A nanobody against the phosphate regulator PhoB

The site on PhoB, a bacterial transcriptional regulator, posed a problem of mixed chemistry: leucine, methionine and phenylalanine side chains lay among histidines, charged residues and exposed loop backbone. A binder had to cover the greasy parts while leaving the polar groups with partners or water. All structures and binding outcomes described here were computed, and none was measured.

Target sequence: MILALHRVMTGDNPLDMGPTEFKLLHFFMTHPERVYSREQLLNHVWGTNVYVEDRTVDVHIRRLRKALEHSGHDRMVQTVRGTGYRFSTRF

Starting nanobody: QVQLVESGGALVQPGGSLRLSCAASGFTSRLRLMRWYRQAPGKEREWVAGMLSGTSITSYEDSVKGRFTISRDDARNTVYLQMNSLKPEDTAVYYCNVLYGRDYWGQGTQVTVSS

Predicted complex (target, then binder):
Amino acid sequence: MILALHRVMTGDNPLDMGPTEFKLLHFFMTHPERVYSREQLLNHVWGTNVYVEDRTVDVHIRRLRKALEHSGHDRMVQTVRGTGYRFSTRF
Amino acid sequence: QVQLVESGGALVQPGGSLRLSCAASGFTSRLRLMRWYRQAPGKEREWVAGMLSGTSITSYEDSVKGRFTISRDDARNTVYLQMNSLKPEDTAVYYCNVLYGRDYWGQGTQVTVSS
């Protein structure tokens, strides 16, 4: 019962995280420690056929940080001024 | 003095199952990215699955979704990869990885799927 409930609640898309935030997190978990520009994140996460503004990335980064806040993993989602974002365990 | 030791690799028939284990020691923080990679002969090492330590958040490479499950046992400080419905293309050396300030790697365990 408890394991089944946890599995349902925590599948590939946790309840406190939207689908876009989860795709972004997935990308970061597979490509940690490298800095990605907003354009690179758009291309990798939204795809090359999606016409969205660069600030859309910032909105989703903020939402991802909020979703990770309770566990402290928001510290891994780092802004690199003038360049973009990085997922890192180096604080 | 971080150490990662994988085990559980074996020869199995297509459709079979295996559970890989990665015993970890020497880590002091819960803020770790735990991952499984694999490397087939003549290919680059590729990511298979990952999880954020201290959470229920997991993620998988598309070709293994629904077949492989990453999990952990915090009491034993061990990460698992449950592999079901194995296919010949899953044949590879499987590596445990922990990212905690830097990458830590195990020595790998061989999985061979062949009839």
């Amino acid at each position: 019962m408890i394991l089944a409930l946890h599995r349902v609640m925590t599948g590939d898309n946790p309840l406190d995280m939207g689908p876009t935030e989860f795709k972004l997190l997935h990308f970061f978990m597979t490509h940690p420690e490298r800095v990605y520009s907003r354009e690179q994140l758009l291309n990798h996460v939204w795809g090359t056929n999606v016409y969205v503004e660069d600030r859309t990335v910032d909105v989703h980064i903020r939402r991802l940080r909020k979703a990770l806040e309770h566990s402290g993993h928001d510290r891994m989602v780092q802004t690199v001024r003038g360049t973009g974002y990085r997922f890192s365990t180096r604080f | 003095q971080v150490q990662l030791v994988e085990s559980g690799g074996a020869l199995v028939q297509p459709g079979g199952s295996l559970r890989l284990s990665c015993a970890a020691s020497g880590f002091t923080s819960r803020l770790r990215l735990m991952r499984w990679y694999r490397q087939a002969p003549g290919k680059e090492r590729e990511w298979v699955a990952g999880m954020l330590s201290g959470t229920s958040i997991t993620s998988y490479e598309d070709s293994v979704k629904g077949r492989f499950t990453i999990s952990r046992d915090d009491a034993r400080n061990t990460v698992y990869l449950q592999m079901n419905s194995l296919k010949p293309e899953d044949t590879a050396v499987y590596y445990c990885n922990v990212l905690y300030g830097r990458d830590y790697w195990g020595q790998g365990t061989q999985v061979t799927v062949s009839s």

Numbering runs sequentially along each chain, without an antibody scheme. The starting nanobody, the first template for mutation, set L31, L33, W47, L52, I57 and L99 against the target and made hydrogen bonds through S53, S59 and G101.

The first round changed L to F at position 31, T to Y at 58 and Y to N at 100, and predicted affinity rose sharply. In CDR1, the leucine had touched target H73 and F91; the broader ring also reached G72 and M76. Positions 58 and 100 stayed peripheral, while the pose shifted and binder R30 gained a hydrogen bond to the backbone of target S71. No single mutation could be credited, and all three entered the template.

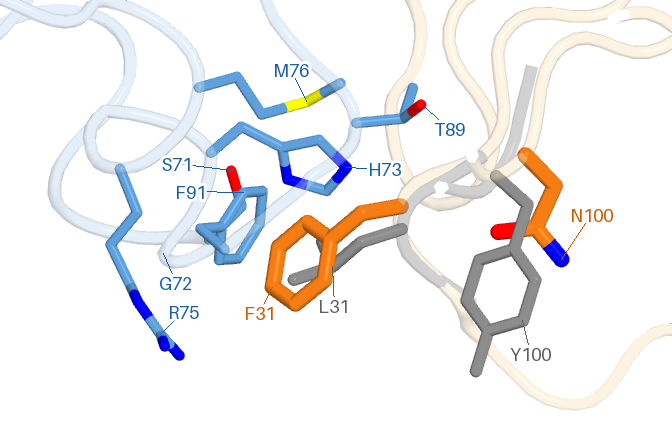
L to F at 31 and Y to N at 100 near target H73, M76, T89 and F91, with old side chains gray, new ones orange and target residues blue. Only one of the repeated predictions is pictured each time, with dashes for its possible hydrogen bonds; a bond that most other predictions lack is treated as absent in the text.

Round two combined R to S at 30, F to V at 31 and I to F at 57, for a large predicted loss. The shorter residues gave up the bond to target S71 and the packing around H73. Binder F57 added target P14 and F22 to its contacts in a shifted pose, but this apparently could not replace the CDR1 contacts.

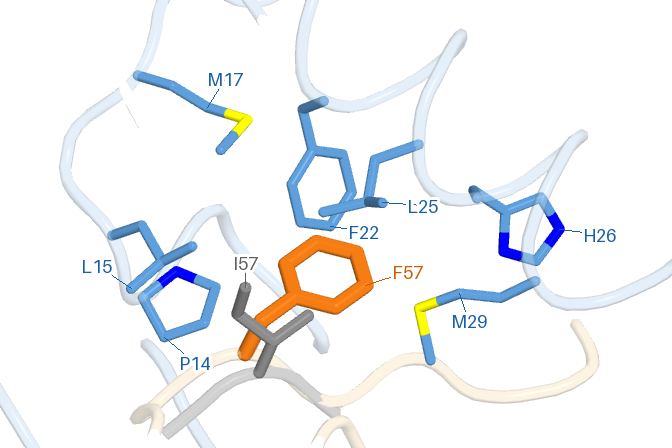
I to F at 57 beside target P14, F22, L25 and M29.

In round three, T to I at position 55 came out ahead in the prediction and was kept. This CDR2 residue had rested on target H73 and now met S71 too, while binder L52 gained contact with target M29. Trading a hydroxyl for more hydrocarbon may have improved the fit.

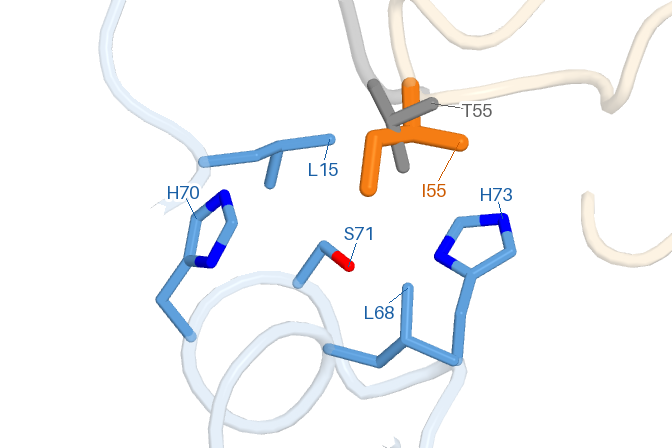
T to I at 55 near target S71 and H73.

Round four brought M to I at 34, R to S at 35 and S to P at 53, and predicted affinity was higher again. Position 34 made no lasting contact either way, and 35 lost only a glancing one. Proline preserved the backbone hydrogen bond to target H73, perhaps while stiffening CDR2. Binder Y58 and S59 gained packing on target D12 and M29, respectively. The mutations were carried forward together.

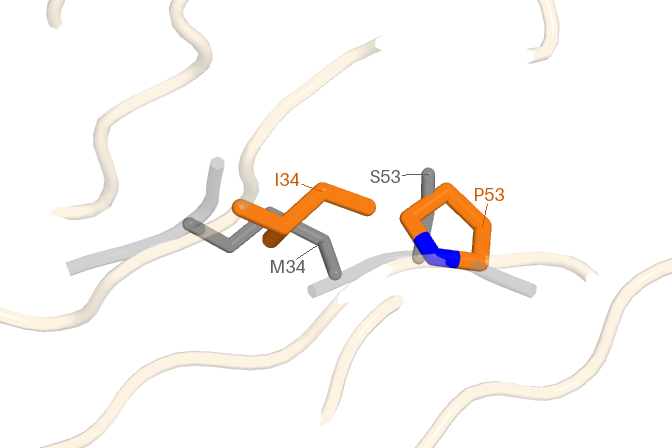
S to P at 53 and M to I at 34, with no target residue close enough to be drawn.

Round five, Y to R at position 58, was predicted to be harmless, and the template stood. The tyrosine had lain against target D12, whereas arginine only brushed L5 and F22, suggesting that the D12 contact was worth little.

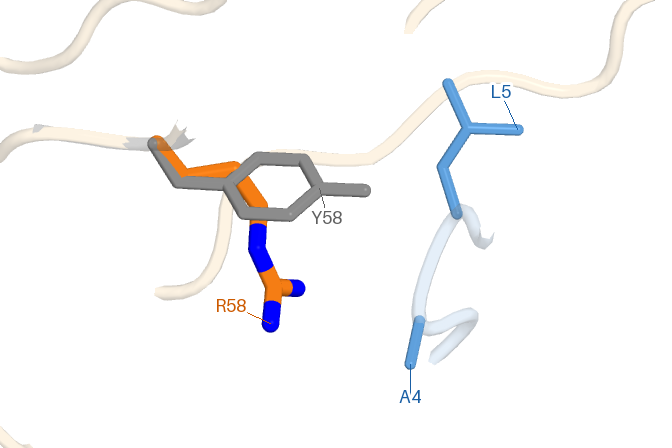
Y to R at 58 near target A4 and L5, with the old binder laid onto the new pose.

Round six reversed I to T at position 55 and left predicted affinity about level. Both side chains leaned on target H73, although the variant lost the packing that binder Y58 and S59 had gained. Isoleucine stayed, but its earlier advantage seemed to depend on the surrounding sequence.

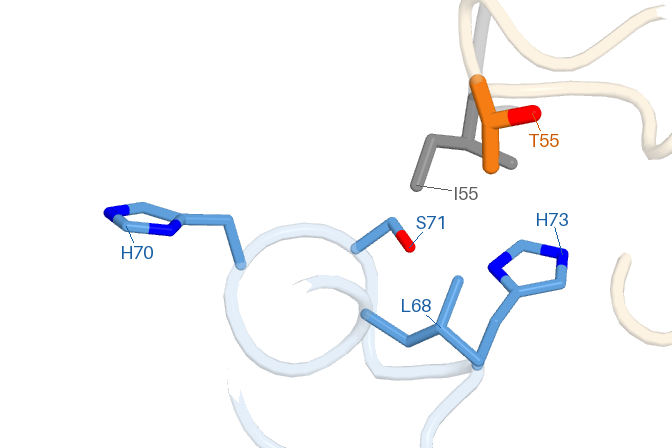
I to T at 55 beside target S71 and H73.

Y to T at position 58, in round seven, also brought no clear predicted gain or loss. A hydrogen bond to the backbone of target D12 replaced the ring's packing, and binder R30 added a backbone bond to target H73. Such bonds may merely replace ones made to water. The template kept tyrosine.

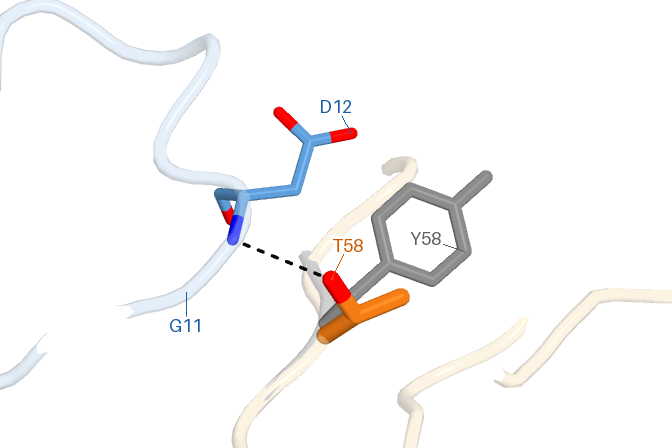
Y to T at 58 next to target G11 and D12.

Round eight made R to I at 32, S to Y at 59 and L to D at 99, and predicted affinity fell steeply. No reliable pose emerged, so only the old contacts offered clues. Binder R32 had grazed target T89, S59 had bonded to H26, and L99 in CDR3 had covered P32, E33 and T89. Tyrosine may have crowded the histidine, and aspartate may have been repelled by the glutamate.

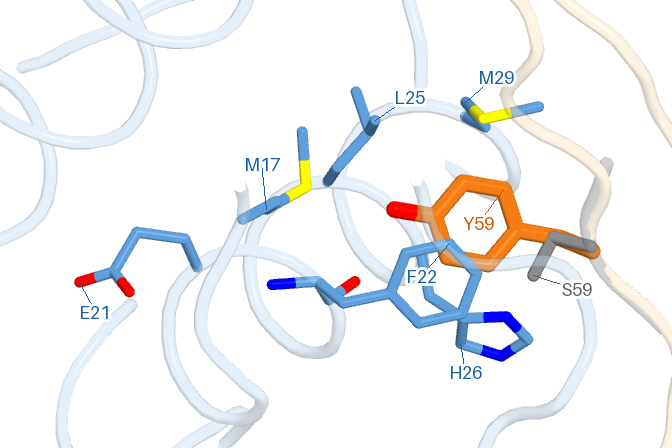
S to Y at 59 near target H26 and M29, with the variant laid onto the earlier pose.

With L to E at 52, S to R at 56 and G to M at 101, round nine came out far behind in the prediction. Binder L52 had sat among target M29, H73, M76 and F87, a largely nonpolar setting where a carboxylate would be costly to bury. The nanobody took a different pose, with E52 disengaged and the backbone bonds from 101 to target T89 and R90 gone. Position 56, once marginal, met target D12 and L15, evidently without making up the difference.

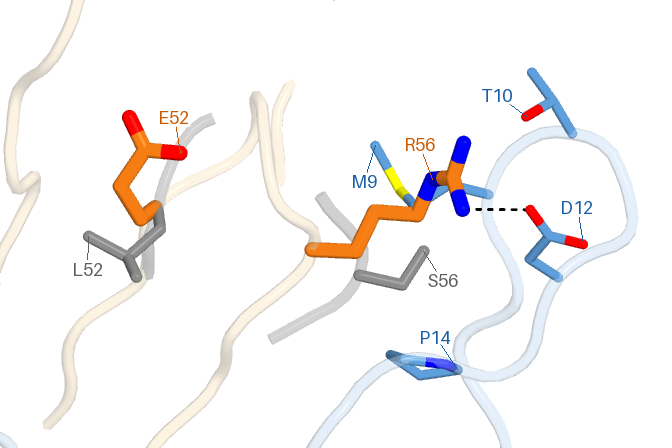
L to E at 52 and S to R at 56, with target M9, T10, D12 and P14 and the old binder laid onto the new pose.

Round ten restored F to L at 31, I to T at 55 and N to Y at 100, with little change in predicted affinity and no new template. Leucine kept target H73 and F91, exchanging G72 and M76 for R75. Positions 55 and 100 behaved as before, and binder R30 gained contact with target H73. In this background, an aromatic ring at 31 appeared dispensable.

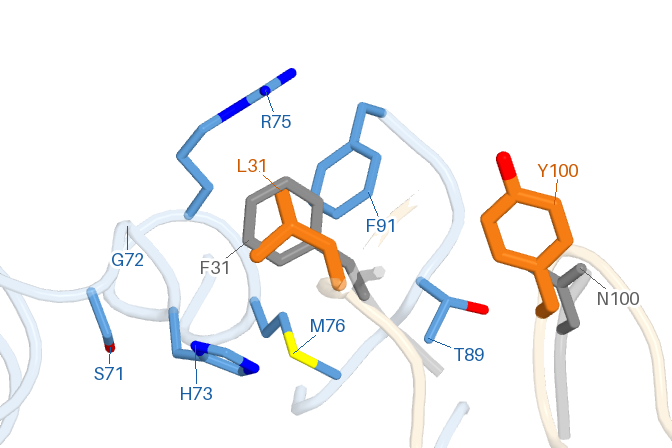
F to L at 31 and N to Y at 100 near target H73, R75, T89 and F91.

Round eleven tried Y to K at 58, L to I at 99 and G to W at 101, and predicted affinity was much lower. Lysine still touched target D12, but I99 only skimmed P32 and T89, and W101 lost the backbone bonds to T89 and R90. Binder F31 also left target G72, H73 and M76, though binder R32 found new backbone partners. Branching at 99 or bulk at 101 plausibly kept CDR3 from lying close.

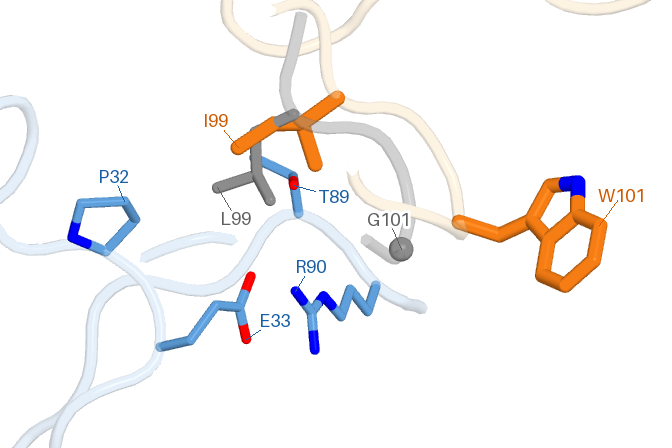
L to I at 99 and G to W at 101 facing target P32, E33, T89 and R90.

In round twelve, R to K at 30, F to L at 31 and L to F at 99 were predicted to be very harmful. The bond to target S71 vanished, and in a different pose position 31 moved to target I2, H26, M29 and T30, and 99 to K23. Since leucine at 31 had been tolerated, the other mutations were likelier causes, despite conserving charge and hydrophobicity.

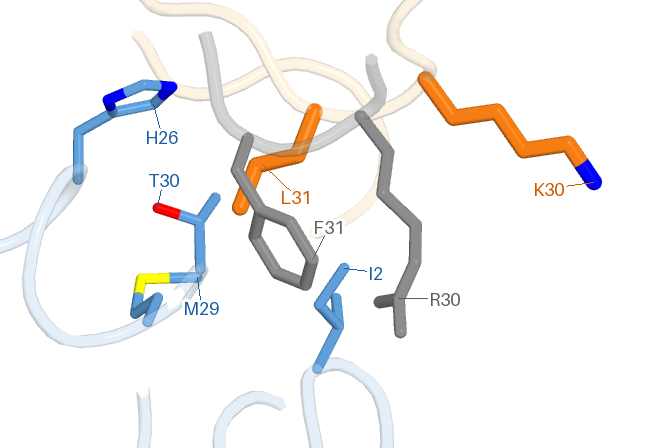
F to L at 31 and R to K at 30, with target I2, H26, M29 and T30 and the old binder laid onto the new pose.

Round thirteen joined F to L at 31, I to N at 57 and L to Q at 99, and the predicted loss was large. As the pose shifted, position 31 disengaged, 57 lost target P14 and M29 while keeping L25 and gaining L15, and 99 retained only P32. The bond from binder S59 to target H26 broke as well. Polar amides were probably poor substitutes for hydrocarbon on these surfaces.

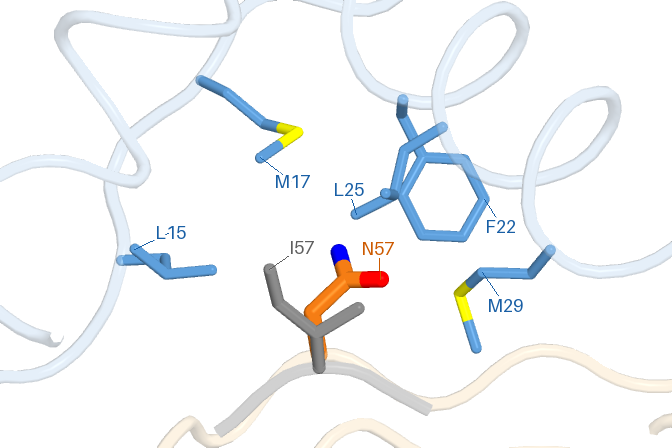
I to N at 57 near target L15, L25 and M29, with the old binder laid onto the new pose.

Predicted affinity fell heavily in round fourteen, with L to E at 33, L to R at 52 and S to G at 59. The complex could not be modelled with confidence. All three original residues had touched target M29, so the likely trouble was placing charges on a nonpolar patch while removing the hydroxyl that bonded to H26.

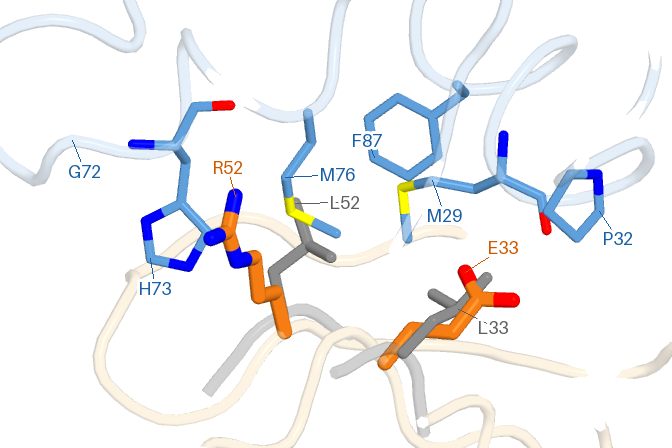
L to E at 33 and L to R at 52 near target M29, P32, M76 and F87, with the variant laid onto the earlier pose.

Round fifteen, S to R at 35, I to T at 55 and Y to I at 58, came out behind in the prediction. In a different pose, the previously idle position 35 bonded to the backbone of target F91, while 55 left H73 and 58 left D12. Earlier templates had carried R35 and T55, and the contacts did not explain the rearrangement.

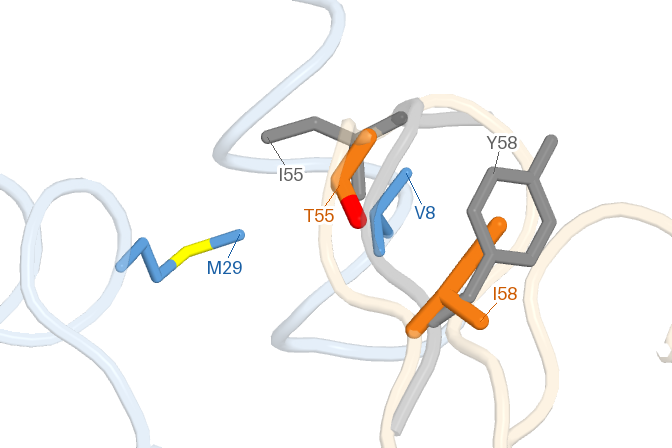
I to T at 55 and Y to I at 58, with target V8 and M29 and the old binder laid onto the new pose.

Round sixteen changed F to I at 31, G to Y at 54 and S to D at 59, and predicted affinity was far lower. Aspartate kept a hydrogen bond to target H26, but position 31 lost its packing and 54 its light touch on S71 and H73. The shifted pose also brought binder R32 near target R75, a probable repulsion between like charges.

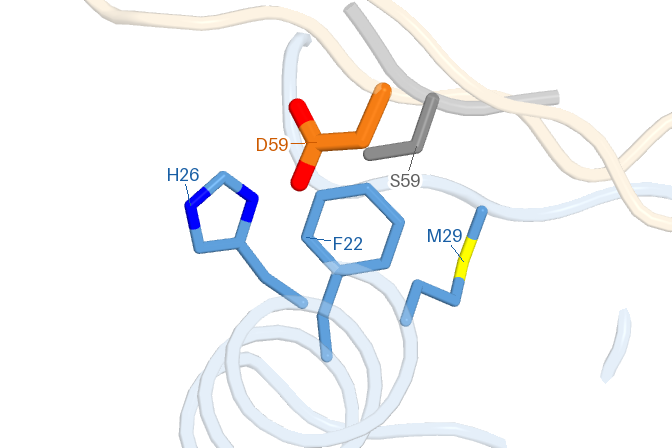
S to D at 59 beside target F22, H26 and M29.

The template from round four was the best overall, with a confidently modelled interface and predicted affinity far above that of the start.

Final nanobody: QVQLVESGGALVQPGGSLRLSCAASGFTSRFRLISWYRQAPGKEREWVAGMLPGISIYSYEDSVKGRFTISRDDARNTVYLQMNSLKPEDTAVYYCNVLNGRDYWGQGTQVTVSS

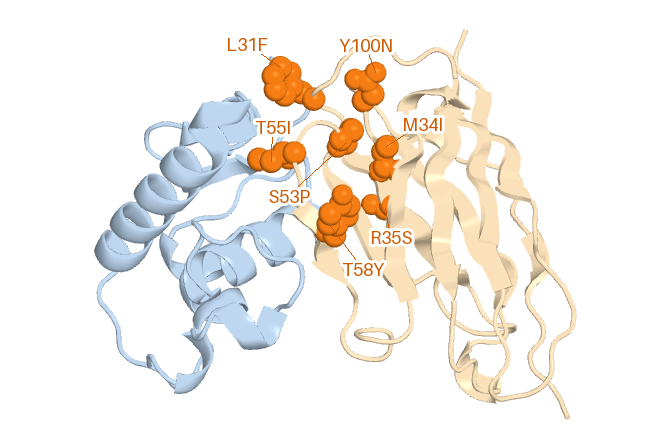
The final complex, with the target pale blue, the binder pale orange and side chains that differ from the start as orange spheres.

The predictions favored a nonpolar core: binder L33, L52 and I57 around target M29, with L52 reaching M76 and F87, and framework W47 on target H26 and T30. They favored phenylalanine or leucine at 31 against target H73 and F91, and leucine at 99 over target P32. Hydrogen bonds surrounded this core, from binder R30 to the target's S71 backbone, from the backbone at 53 to H73, from the small S59 to H26, and from G101 to T89 and R90. Positions 55, 58 and 100 allowed some variation. Although tested only in combinations, the changes to avoid appeared to be charged or polar replacements in the core, β-branched residues at 31, any departure from leucine at 99, and bulk at 59 or 101.